# Designing a minibinder against a Sulfurimonas DUF695 protein

The target was a DUF695 domain-containing protein from Sulfurimonas.

Target sequence: MIEKYINIDEDFNIEVELDINEDVQTYPWLFSLFIGSEISDEIKSEIIEIVEKKPFVKYVGMRLIDGWSELYFYSLNSKNIQNEIHSYLQQNSFKFESGVVKDTKWEFYQGNLQPSELEFFMIESQKIVAMLKEEGDDIIKEREVEHYVMFDTQTQMQRFVENVKTIGFEFKDEISSDECEYGVAVVKTHNLLYKTLYENIQELNELASKEHGYYELWSTTLVEE

Starting binder: MSPERKKALAELEAAGEKLEELVSKDAFVPVRLSPELRREMRELRRRLKHDPDPEIRKLLRALERMAGFFDGDDDDVILALYRSNN

Predicted structure:
């Protein structure tokens, strides 16, 4: 599954292949391809096709940062990855750089392409936003948004509820049973713009973690013009 | 300019000069990156990746692009680097 997100710390665009299961350790060579301009989706697809024609090569992601398009592949072999794609890029007058380095544990993928917990919540949030927009939602309008957080104990949940009042949230409902986790819905009126969601989810996730709970996601109702 | 920022810029410049000597424009030639240079690059990345100054972070990323990437599990890694004539 290819997902797209914005790096939380640096505000640059990332594309990543998340389905990298048990075969990851079979491909120990990182091939990095850096193009000195933003590229169209058509050019990107062509590049990936050319490189993946090599046997046992896997596209794992892309970063669009500082005016560069950075494409990343893992390969079984270290040699002959580059020759066809270098020819293509030279023939089309691209400025580019590339390199091959051994990365047996996939540390580059894990540290630079794989979404953090907060980045994962934003990926899921943008799917909800996309569905709402498709149904006619005006995402710039404020509405009541319910955020769901789960805890092991009622005491932890209660402390969290008190803490989030200081950042403008209110208790809405308890979703708990004596036999399982204690969930709470807390609400705040805000819009669904990327930065607004990011800041609210970040604050809730931090306060949830302080009480050894975990943020689940959010929901809201459709708001049309 | 703070002494810390001046030091960071000097370190990035020095690292860039070392990496520039490794880059090939004529062929995709494997180059052995010394364990010392790899550790130096990892340390710079560790310290400066989250530096509050966006110019420092941008310069670090330019350095990483020139070198292809220096994260990895082995200090004695053979790599191949290439830069087009554009």
């Amino acid at each position: 599954m290819i997902e797209k997100y914005i790096n939380i710390d640096e505000d640059f665009n990332i594309e990543v292949e998340l389905d990298i299961n048990e075969d990851v350790q079979t491909y120990p060579w990182l091939f990095s391809l850096f193009i000195g301009s933003e590229i169209s989706d058509e050019i990107k697809s062509e590049i990936i096709e050319i490189v993946e024609k090599k046997p046992f090569v896997k596209y794992v992601g892309m970063r669009l940062i500082d005016g560069w398009s950075e494409l990343y592949f893992y390969s079984l072999n270290s040699k002959n990855i580059q020759n066809e794609i270098h020819s293509y890029l030279q023939q089309n007058s691209f400025k580019f750089e590339s390199g091959v380095v051994k990365d047996t544990k996939w540390e580059f993928y894990q540290g630079n392409l794989q979404p953090s917990e907060l980045e994962f919540f934003m990926i899921e949030s943008q799917k909800i936003v996309a569905m709402l927009k498709e149904e006619g939602d005006d995402i710039i309008k404020e509405r009541e948004v319910e955020h769901y957080v789960m805890f092991d104990t009622q005491t932890q949940m209660q402390r969290f509820v008190e803490n989030v009042k200081t950042i403008g949230f209110e208790f809405k409902d308890e979703i708990s049973s004596d036999e399982c986790e204690y969930g709470v819905a807390v609400v705040k009126t805000h819009n669904l713009l990327y930065k607004t969601l990011y800041e609210n989810i970040q604050e809730l996730n931090e306060l949830a973690s302080k009480e050894h709970g975990y943020y689940e996601l959010w929901s809201t109702t459709l708001v049309e013009e | 300019m703070s002494p810390e920022r001046k030091k960071a810029l000097a370190e990035l410049e020095a690292a860039g000069e070392k990496l520039e000597e490794l880059v090939s424009k004529d062929a995709f030639v494997p180059v052995r990156l010394s364990p010392e240079l790899r550790r130096e690059m990892r340390e710079l990345r560790r310290r400066l990746k989250h530096d509050p100054d966006p110019e420092i972070r941008k310069l670090l990323r330019a350095l990483e692009r020139m070198a292809g990437f220096f994260d990895g599990d082995d200090d004695d890694v053979i790599l191949a680097l290439y830069r087009s004539n554009n």

Every structure and binding outcome here was predicted by computer, not measured.

## Candidate 1: R61->I and S84->Y

The binder's helical R61 formed salt bridges with the target's E10 and D66 and lay against I65. Its S84, just past the strand, packed against the target's F96 and hydrogen-bonded to its backbone.

The predicted interaction suffered badly, and no reliable pose emerged. Lost charge pairing or crowding by tyrosine could each have been responsible.

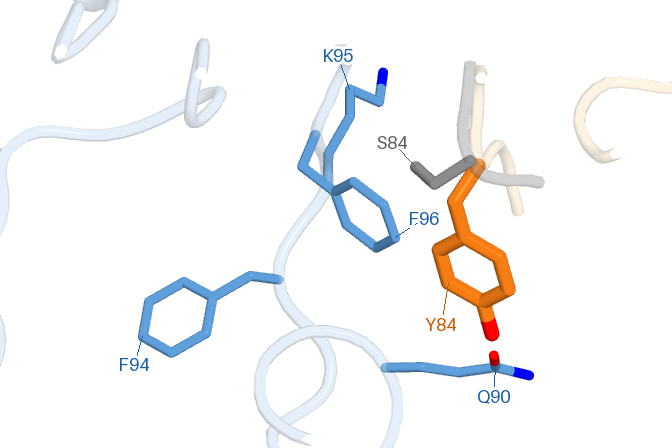
S84->Y near the target's Q90, F94, K95 and F96, with the old side chain gray, the new one orange and target residues blue. Dashes in these pictures mark polar contacts in a single prediction; a bond that most other predictions lack is treated as absent in the text.

## Candidate 2: V77->I

V77, in a binder loop, only grazed the target's V101 and K102.

Against the best design so far, predicted binding was judged equivalent, so V77 stayed. Isoleucine made no lasting contact, suggesting that its extra carbon had nothing to grip.

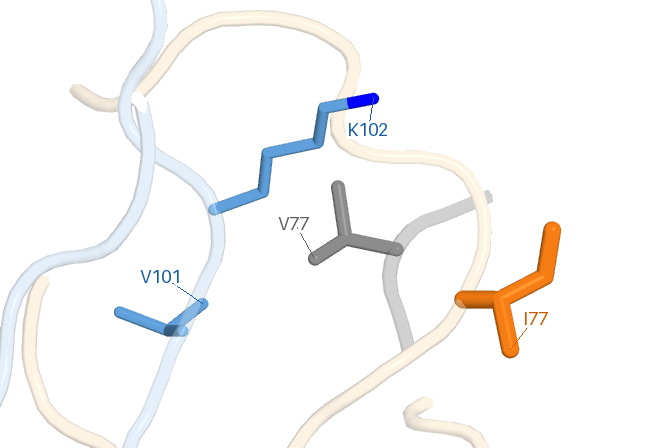
V77->I beside the target's V101 and K102.

## Candidate 3: F28->T and G72->K

Both sat in binder loops. F28 rested on the target's Q82, H86, G99 and V100, while G72 brushed D103 and E107.

This variant was dropped, as it was predicted to bind worse. It could not be placed with confidence. Threonine probably covered less surface than the ring, though losing glycine's flexibility may also have hurt.

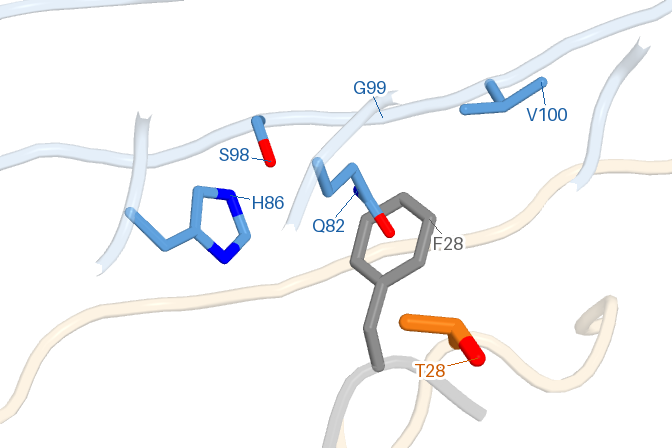
F28->T with the target's Q82, H86, S98, G99 and V100.

## Candidate 4: A80->F and Y82->H

These binder strand residues made backbone hydrogen bonds to the target, A80 with V100 and Y82 with S98. Y82 also packed against the target's H86 and F96 and hydrogen-bonded to Q90.

This binder was expected to hold about as tightly as the best design so far, and was not adopted. F80 reached the target's Q82, G99 and V100, but H82 retained only F96, and the binder's R83 lost its salt bridge to the target's E97. Gains and losses may have cancelled.

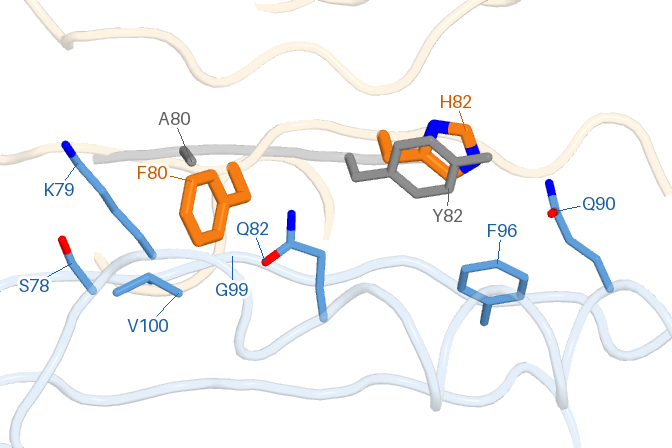
A80->F and Y82->H near the target's Q82, Q90, F96, G99 and V100.

## Candidate 5: A80->L and L81->T

The binder's A80 paired with the backbone of the target's V100, and its strand neighbor L81 skimmed the target's S98 and G99.

The modelled interaction was essentially unaffected, so neither mutation was kept. L80 packed on the target's V100 in place of the backbone bond, and T81 remained marginal. Position 80 apparently had room for a larger hydrophobic group, with no evident benefit.

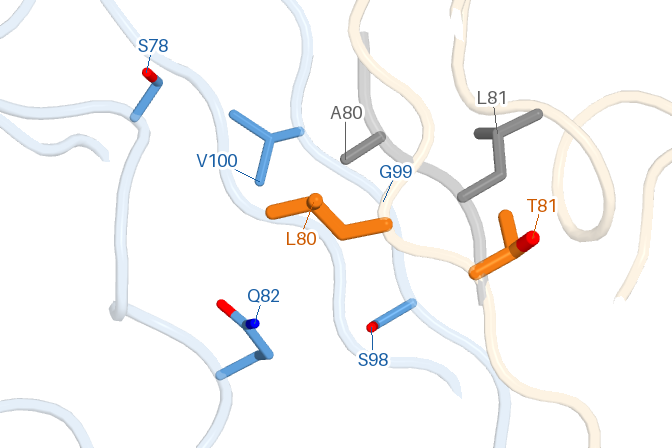
A80->L and L81->T by the target's Q82, S98, G99 and V100.

## Candidate 6: R65->A and Y82->R

The binder's helical R65 lay against the target's F34 and W68 and formed salt bridges with D66 and E70. The binder's Y82 contacted the target's H86, Q90, F96 and S98.

Compared with the best design so far, predicted binding was far worse, with no dependable pose. Both residues had been well connected, so either replacement could have done the damage.

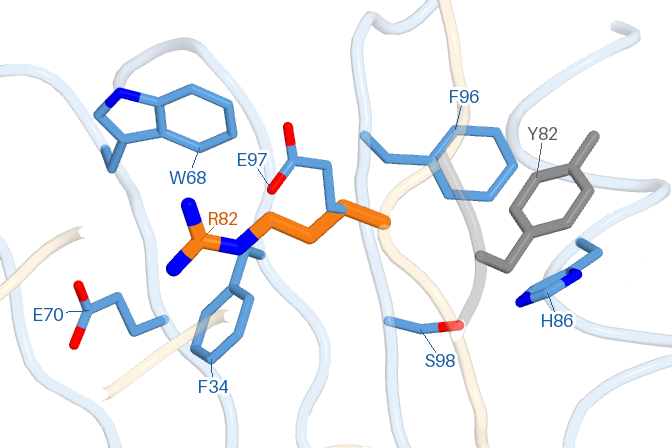
Y82->R, laid onto the earlier design's pose, with the target's H86, F96, E97 and S98 among the residues drawn.

## Candidate 7: K49->R and R61->H

The binder's loop residue K49 was in faint contact with the target's E10, G111 and N112. R61 linked the binder to the target's E10, I65 and D66.

The prediction was no gain, no loss, and the starting design stayed. R49 remained peripheral, while H61 kept the target's I65 and hydrogen-bonded to D66. The salt bridges from the binder's R57 and R61 to the target's E10 vanished, so they were probably dispensable.

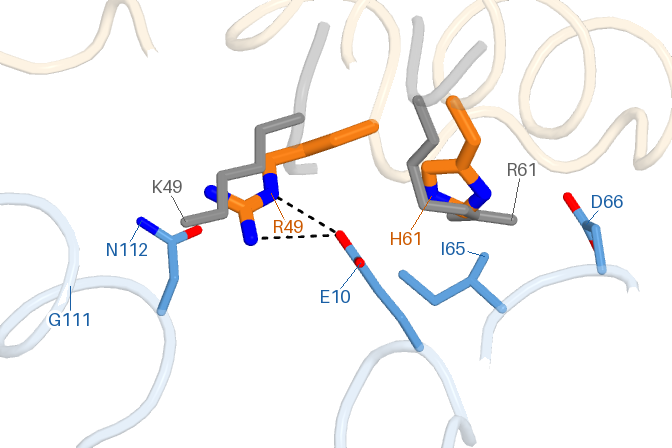
R61->H and K49->R near the target's E10, I65, D66, G111 and N112.

## Candidate 8: D73->G and L81->F

The binder's loop residue D73 leaned on the target's K105, and L81 hardly reached the target's S98 and G99.

This binder was expected to hold more tightly, and it became the best design so far. F81 packed on the target's E97, while G73 just touched E107. The ring may have covered the target's strand better, and glycine may have relaxed the loop or removed a charge from acidic surroundings. Neither was tested alone.

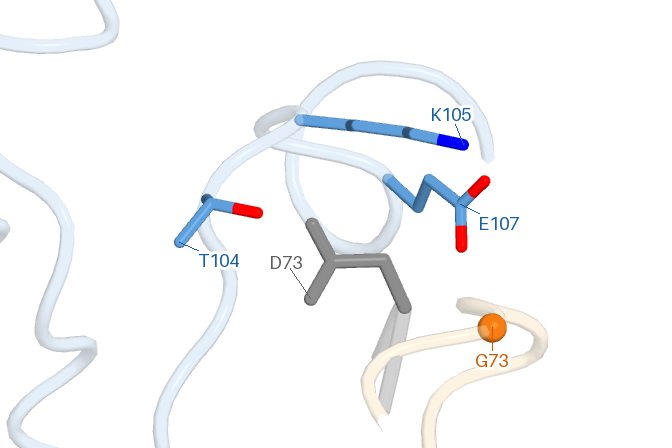
D73->G beside the target's T104, K105 and E107.

## Candidate 9: F70->Y and I78->F

The binder's loop residue F70 packed against the target's V101 and F108, and its strand residue I78 against the target's W29.

The predicted interaction benefited, and both mutations were carried forward. F78 stayed on the target's W29 and added a backbone hydrogen bond with K102, while Y70 had no persistent contact. The binder's F28 and P30 also gained the target's F31 and W29, respectively. Aromatic packing and longer strand pairing were plausible reasons, though the mutations were not separated.

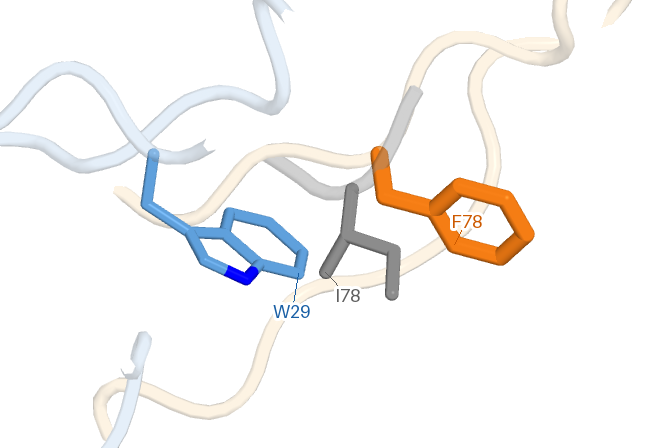
I78->F against the target's W29.

## Candidate 10: D71->S and F81->W

The binder's loop residue D71 grazed the target's E107, and F81 rested on the target's E97.

Set against the best design so far, predicted binding was much poorer. S71 and W81 made only glancing contacts, and the binder's F28 lost the target's F31, S98 and G99. Tryptophan may have been too bulky to seat properly, or D71 may have been supporting its loop.

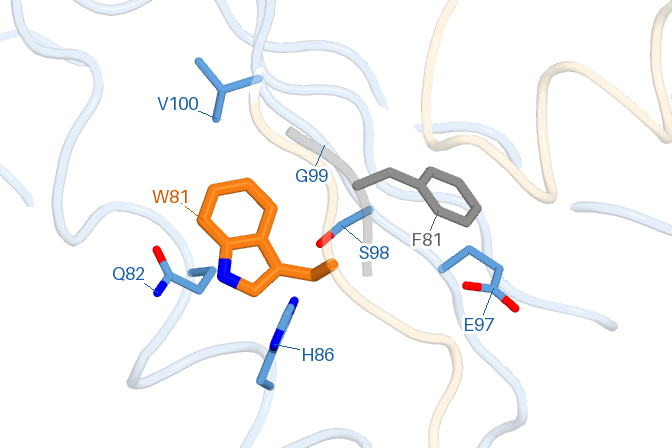
F81->W with the target's Q82, H86, E97, S98, G99 and V100.

## Candidate 11: Y82->F and R83->F

On the binder's strand, Y82 hydrogen-bonded to the target's Q90 while packing on H86 and F96. R83 formed a salt bridge with the target's E97.

This one was dropped, with far weaker predicted binding and no trustworthy pose. Candidate 4 had tolerated losing both polar links, so their absence seemed an incomplete explanation. A second greasy ring, placed beside the target's acidic E97, may have added to the cost.

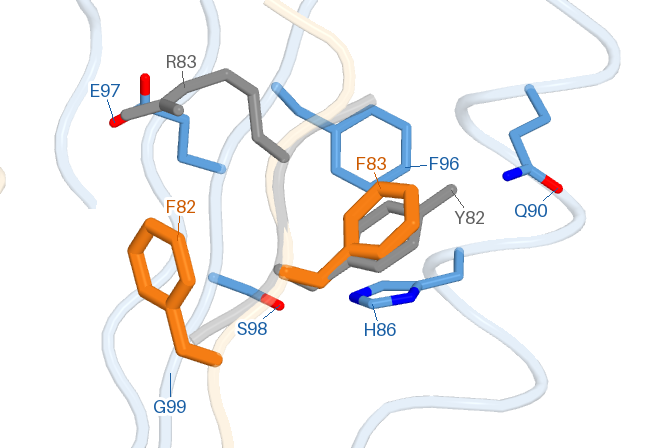
R83->F and Y82->F near the target's H86, Q90, F96 and E97.

## Candidate 12: S84->M

The binder's S84 sat against the target's F96, hydrogen-bonding to its backbone through both main chain and side chain.

This binder was expected to hold far less tightly than the best design so far. M84 packed on the target's Q90 and F96, but the hydrogen bonds disappeared and the pose shifted, with the binder's F28 losing the target's F31, Q82 and S98. The site seemed to need serine's small size, its hydroxyl, or both.

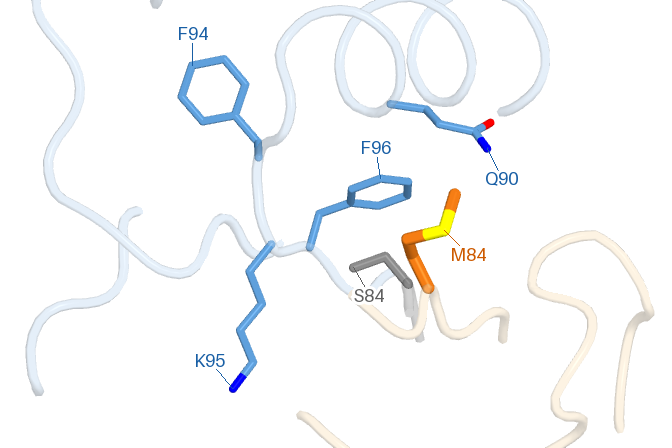
S84->M among the target's Q90, F94, K95 and F96.

## Candidate 13: R65->I

In the best design so far, the binder's R65 lay on the target's F34 and W68, and its salt bridge now went to E97.

The predicted interaction suffered severely, leaving no credible pose. Arginine can lie along aromatic rings while its charged tip reaches a carboxylate. Isoleucine, like the earlier alanine, lacked both reach and charge, which likely explained the loss.

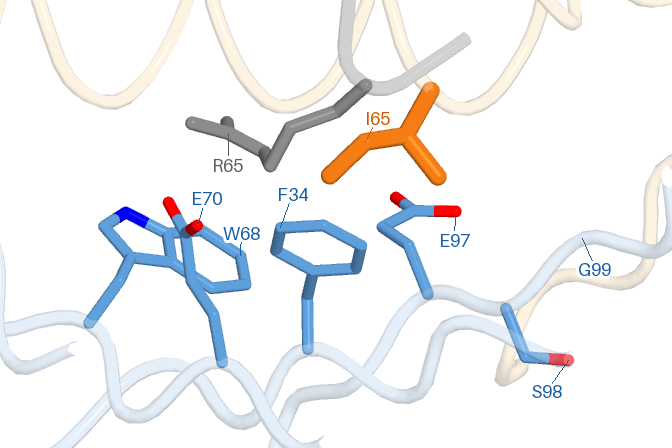
R65->I near the target's F34, W68, E70 and E97.

## Candidate 14: L79->R

L79, on the binder's strand, packed against the target's V101.

Relative to the best design so far, predicted binding was judged worse. R79 still touched the target's V101, but the binder's F78 lost its backbone bond to the target's K102, and its R65 switched from the target's E97 to E70. A long, charged side chain probably suited this hydrophobic spot poorly and unsettled its neighbors.

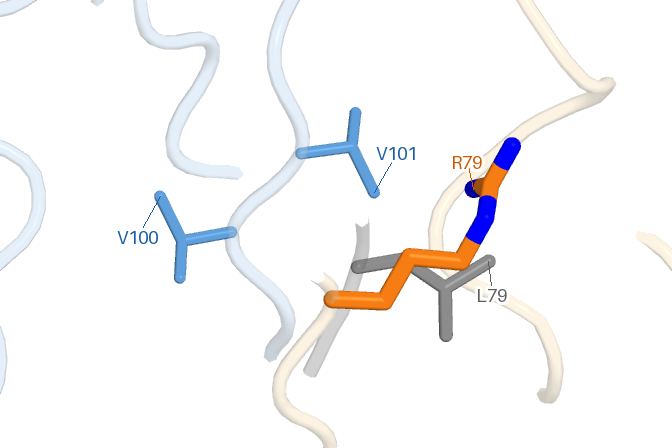
L79->R beside the target's V100 and V101.

## Candidate 15: R57->K and A80->P

The binder's helical R57 no longer had a stable target contact, while A80 still paired with the backbone of the target's V100.

This variant was dropped, being predicted to bind far worse, with no convincing pose. Proline was the likelier cause, since it lacks an amide hydrogen and distorts strands. Phenylalanine and leucine had been tolerated here, pointing to backbone shape rather than bulk.

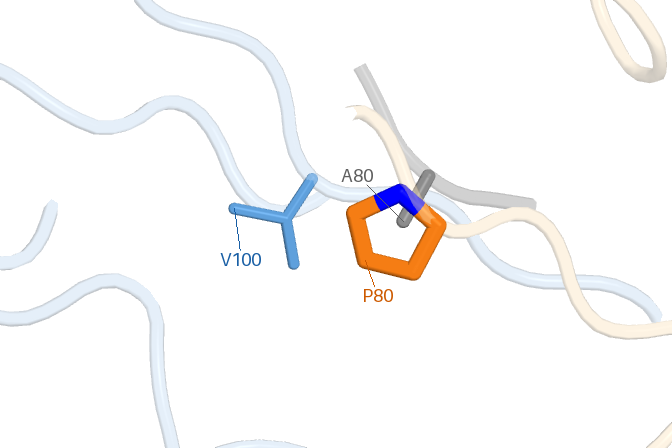
A80->P opposite the target's V100.

## Candidate 16: S84->R

The binder's S84 tied the end of its strand to the backbone of the target's F96.

This binder was expected to hold much more weakly than the best design so far, and its placement was uncertain. Aromatic, hydrophobic and charged replacements had now all fared badly, strengthening the inference that this site favored something small that could hydrogen-bond at close range.

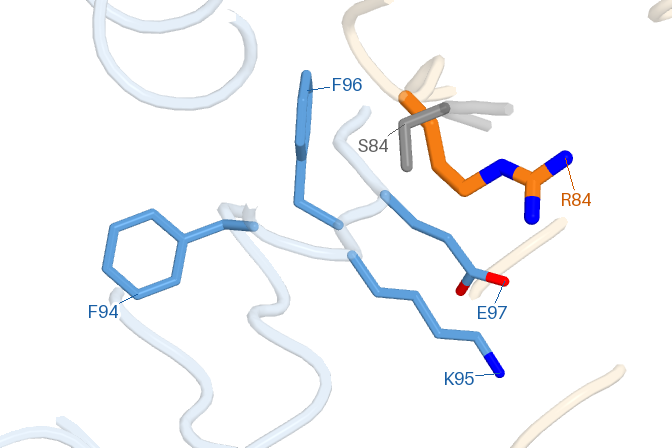
S84->R, laid onto the earlier design's pose, near the target's F94, K95, F96 and E97.

## Candidate 17: D71->K and G72->K

Both binder loop residues lightly touched the target's acidic E107.

The modelled interaction suffered heavily. Neither lysine formed a salt bridge, and the binder's L79 came off the target's V101. Every candidate that altered D71 or G72 had fared worse, always alongside another mutation, so loop shape may have mattered more than charge matching.

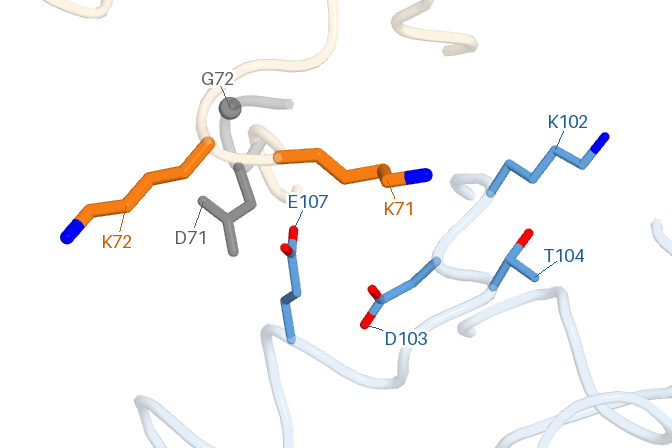
D71->K and G72->K by the target's K102, D103, T104 and E107.

## Candidate 18: A27->D

A27, next to F28 in a binder loop, had no regular contact with the target.

Against the best design so far, predicted binding was judged better, and the mutation was kept. D27 did not engage the target either. Elsewhere, the binder's F69 gained packing on the target's D103 and E107, and the backbone of its G73 hydrogen-bonded to E107. The contacts did not reveal how aspartate produced this.

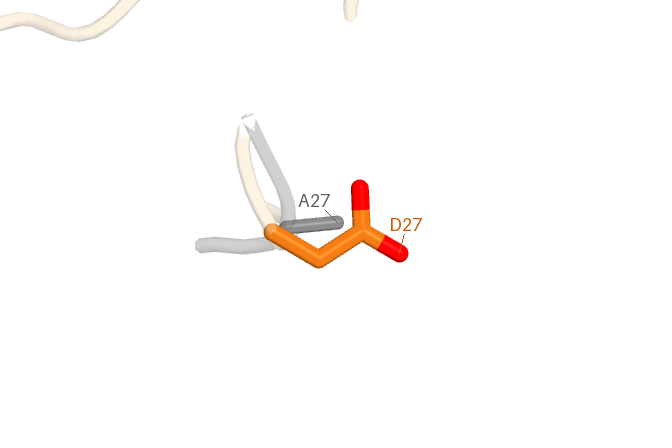
A27->D, with no target residue close enough to be drawn.

## The resulting design

Candidate 18 was the best overall, carrying A27->D, F70->Y, D73->G, I78->F and L81->F. It was predicted to bind far better than the starting design, with a confidently modelled interface.

Final binder: MSPERKKALAELEAAGEKLEELVSKDDFVPVRLSPELRREMRELRRRLKHDPDPEIRKLLRALERMAGFYDGGDDDVFLAFYRSNN

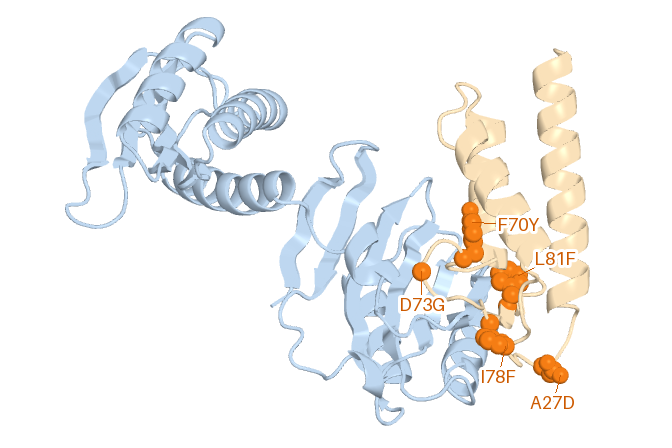
The final complex, with the target pale blue, the binder pale orange and the side chains that differ from the start as orange spheres.

## What this target wanted from a binder

The predictions favored a binder strand running along the target's own, with backbone bonds from binder positions 78, 80, 82 and 84 to the target's K102, V100, S98 and F96. The clearest preferences were for serine at binder position 84, arginine at 65 against the target's F34, W68 and nearby acids, and hydrophobic leucine at 79 against the target's V101.

Evidence from paired mutations also favored phenylalanine at binder position 78 on the target's W29, at 81 on E97, and at 28 over G99 and V100. It supported retaining the binder's Y82, R83, D71 and G72, and the gains included glycine at 73 and, without direct contact, aspartate at 27.

The predictions argued against bulk at binder position 84, short nonpolar residues at 65 and arginine at 79. Less certainly, they disfavored proline in the strand, tryptophan at 81 and lysines at 71 and 72, even with acidic target residues close by.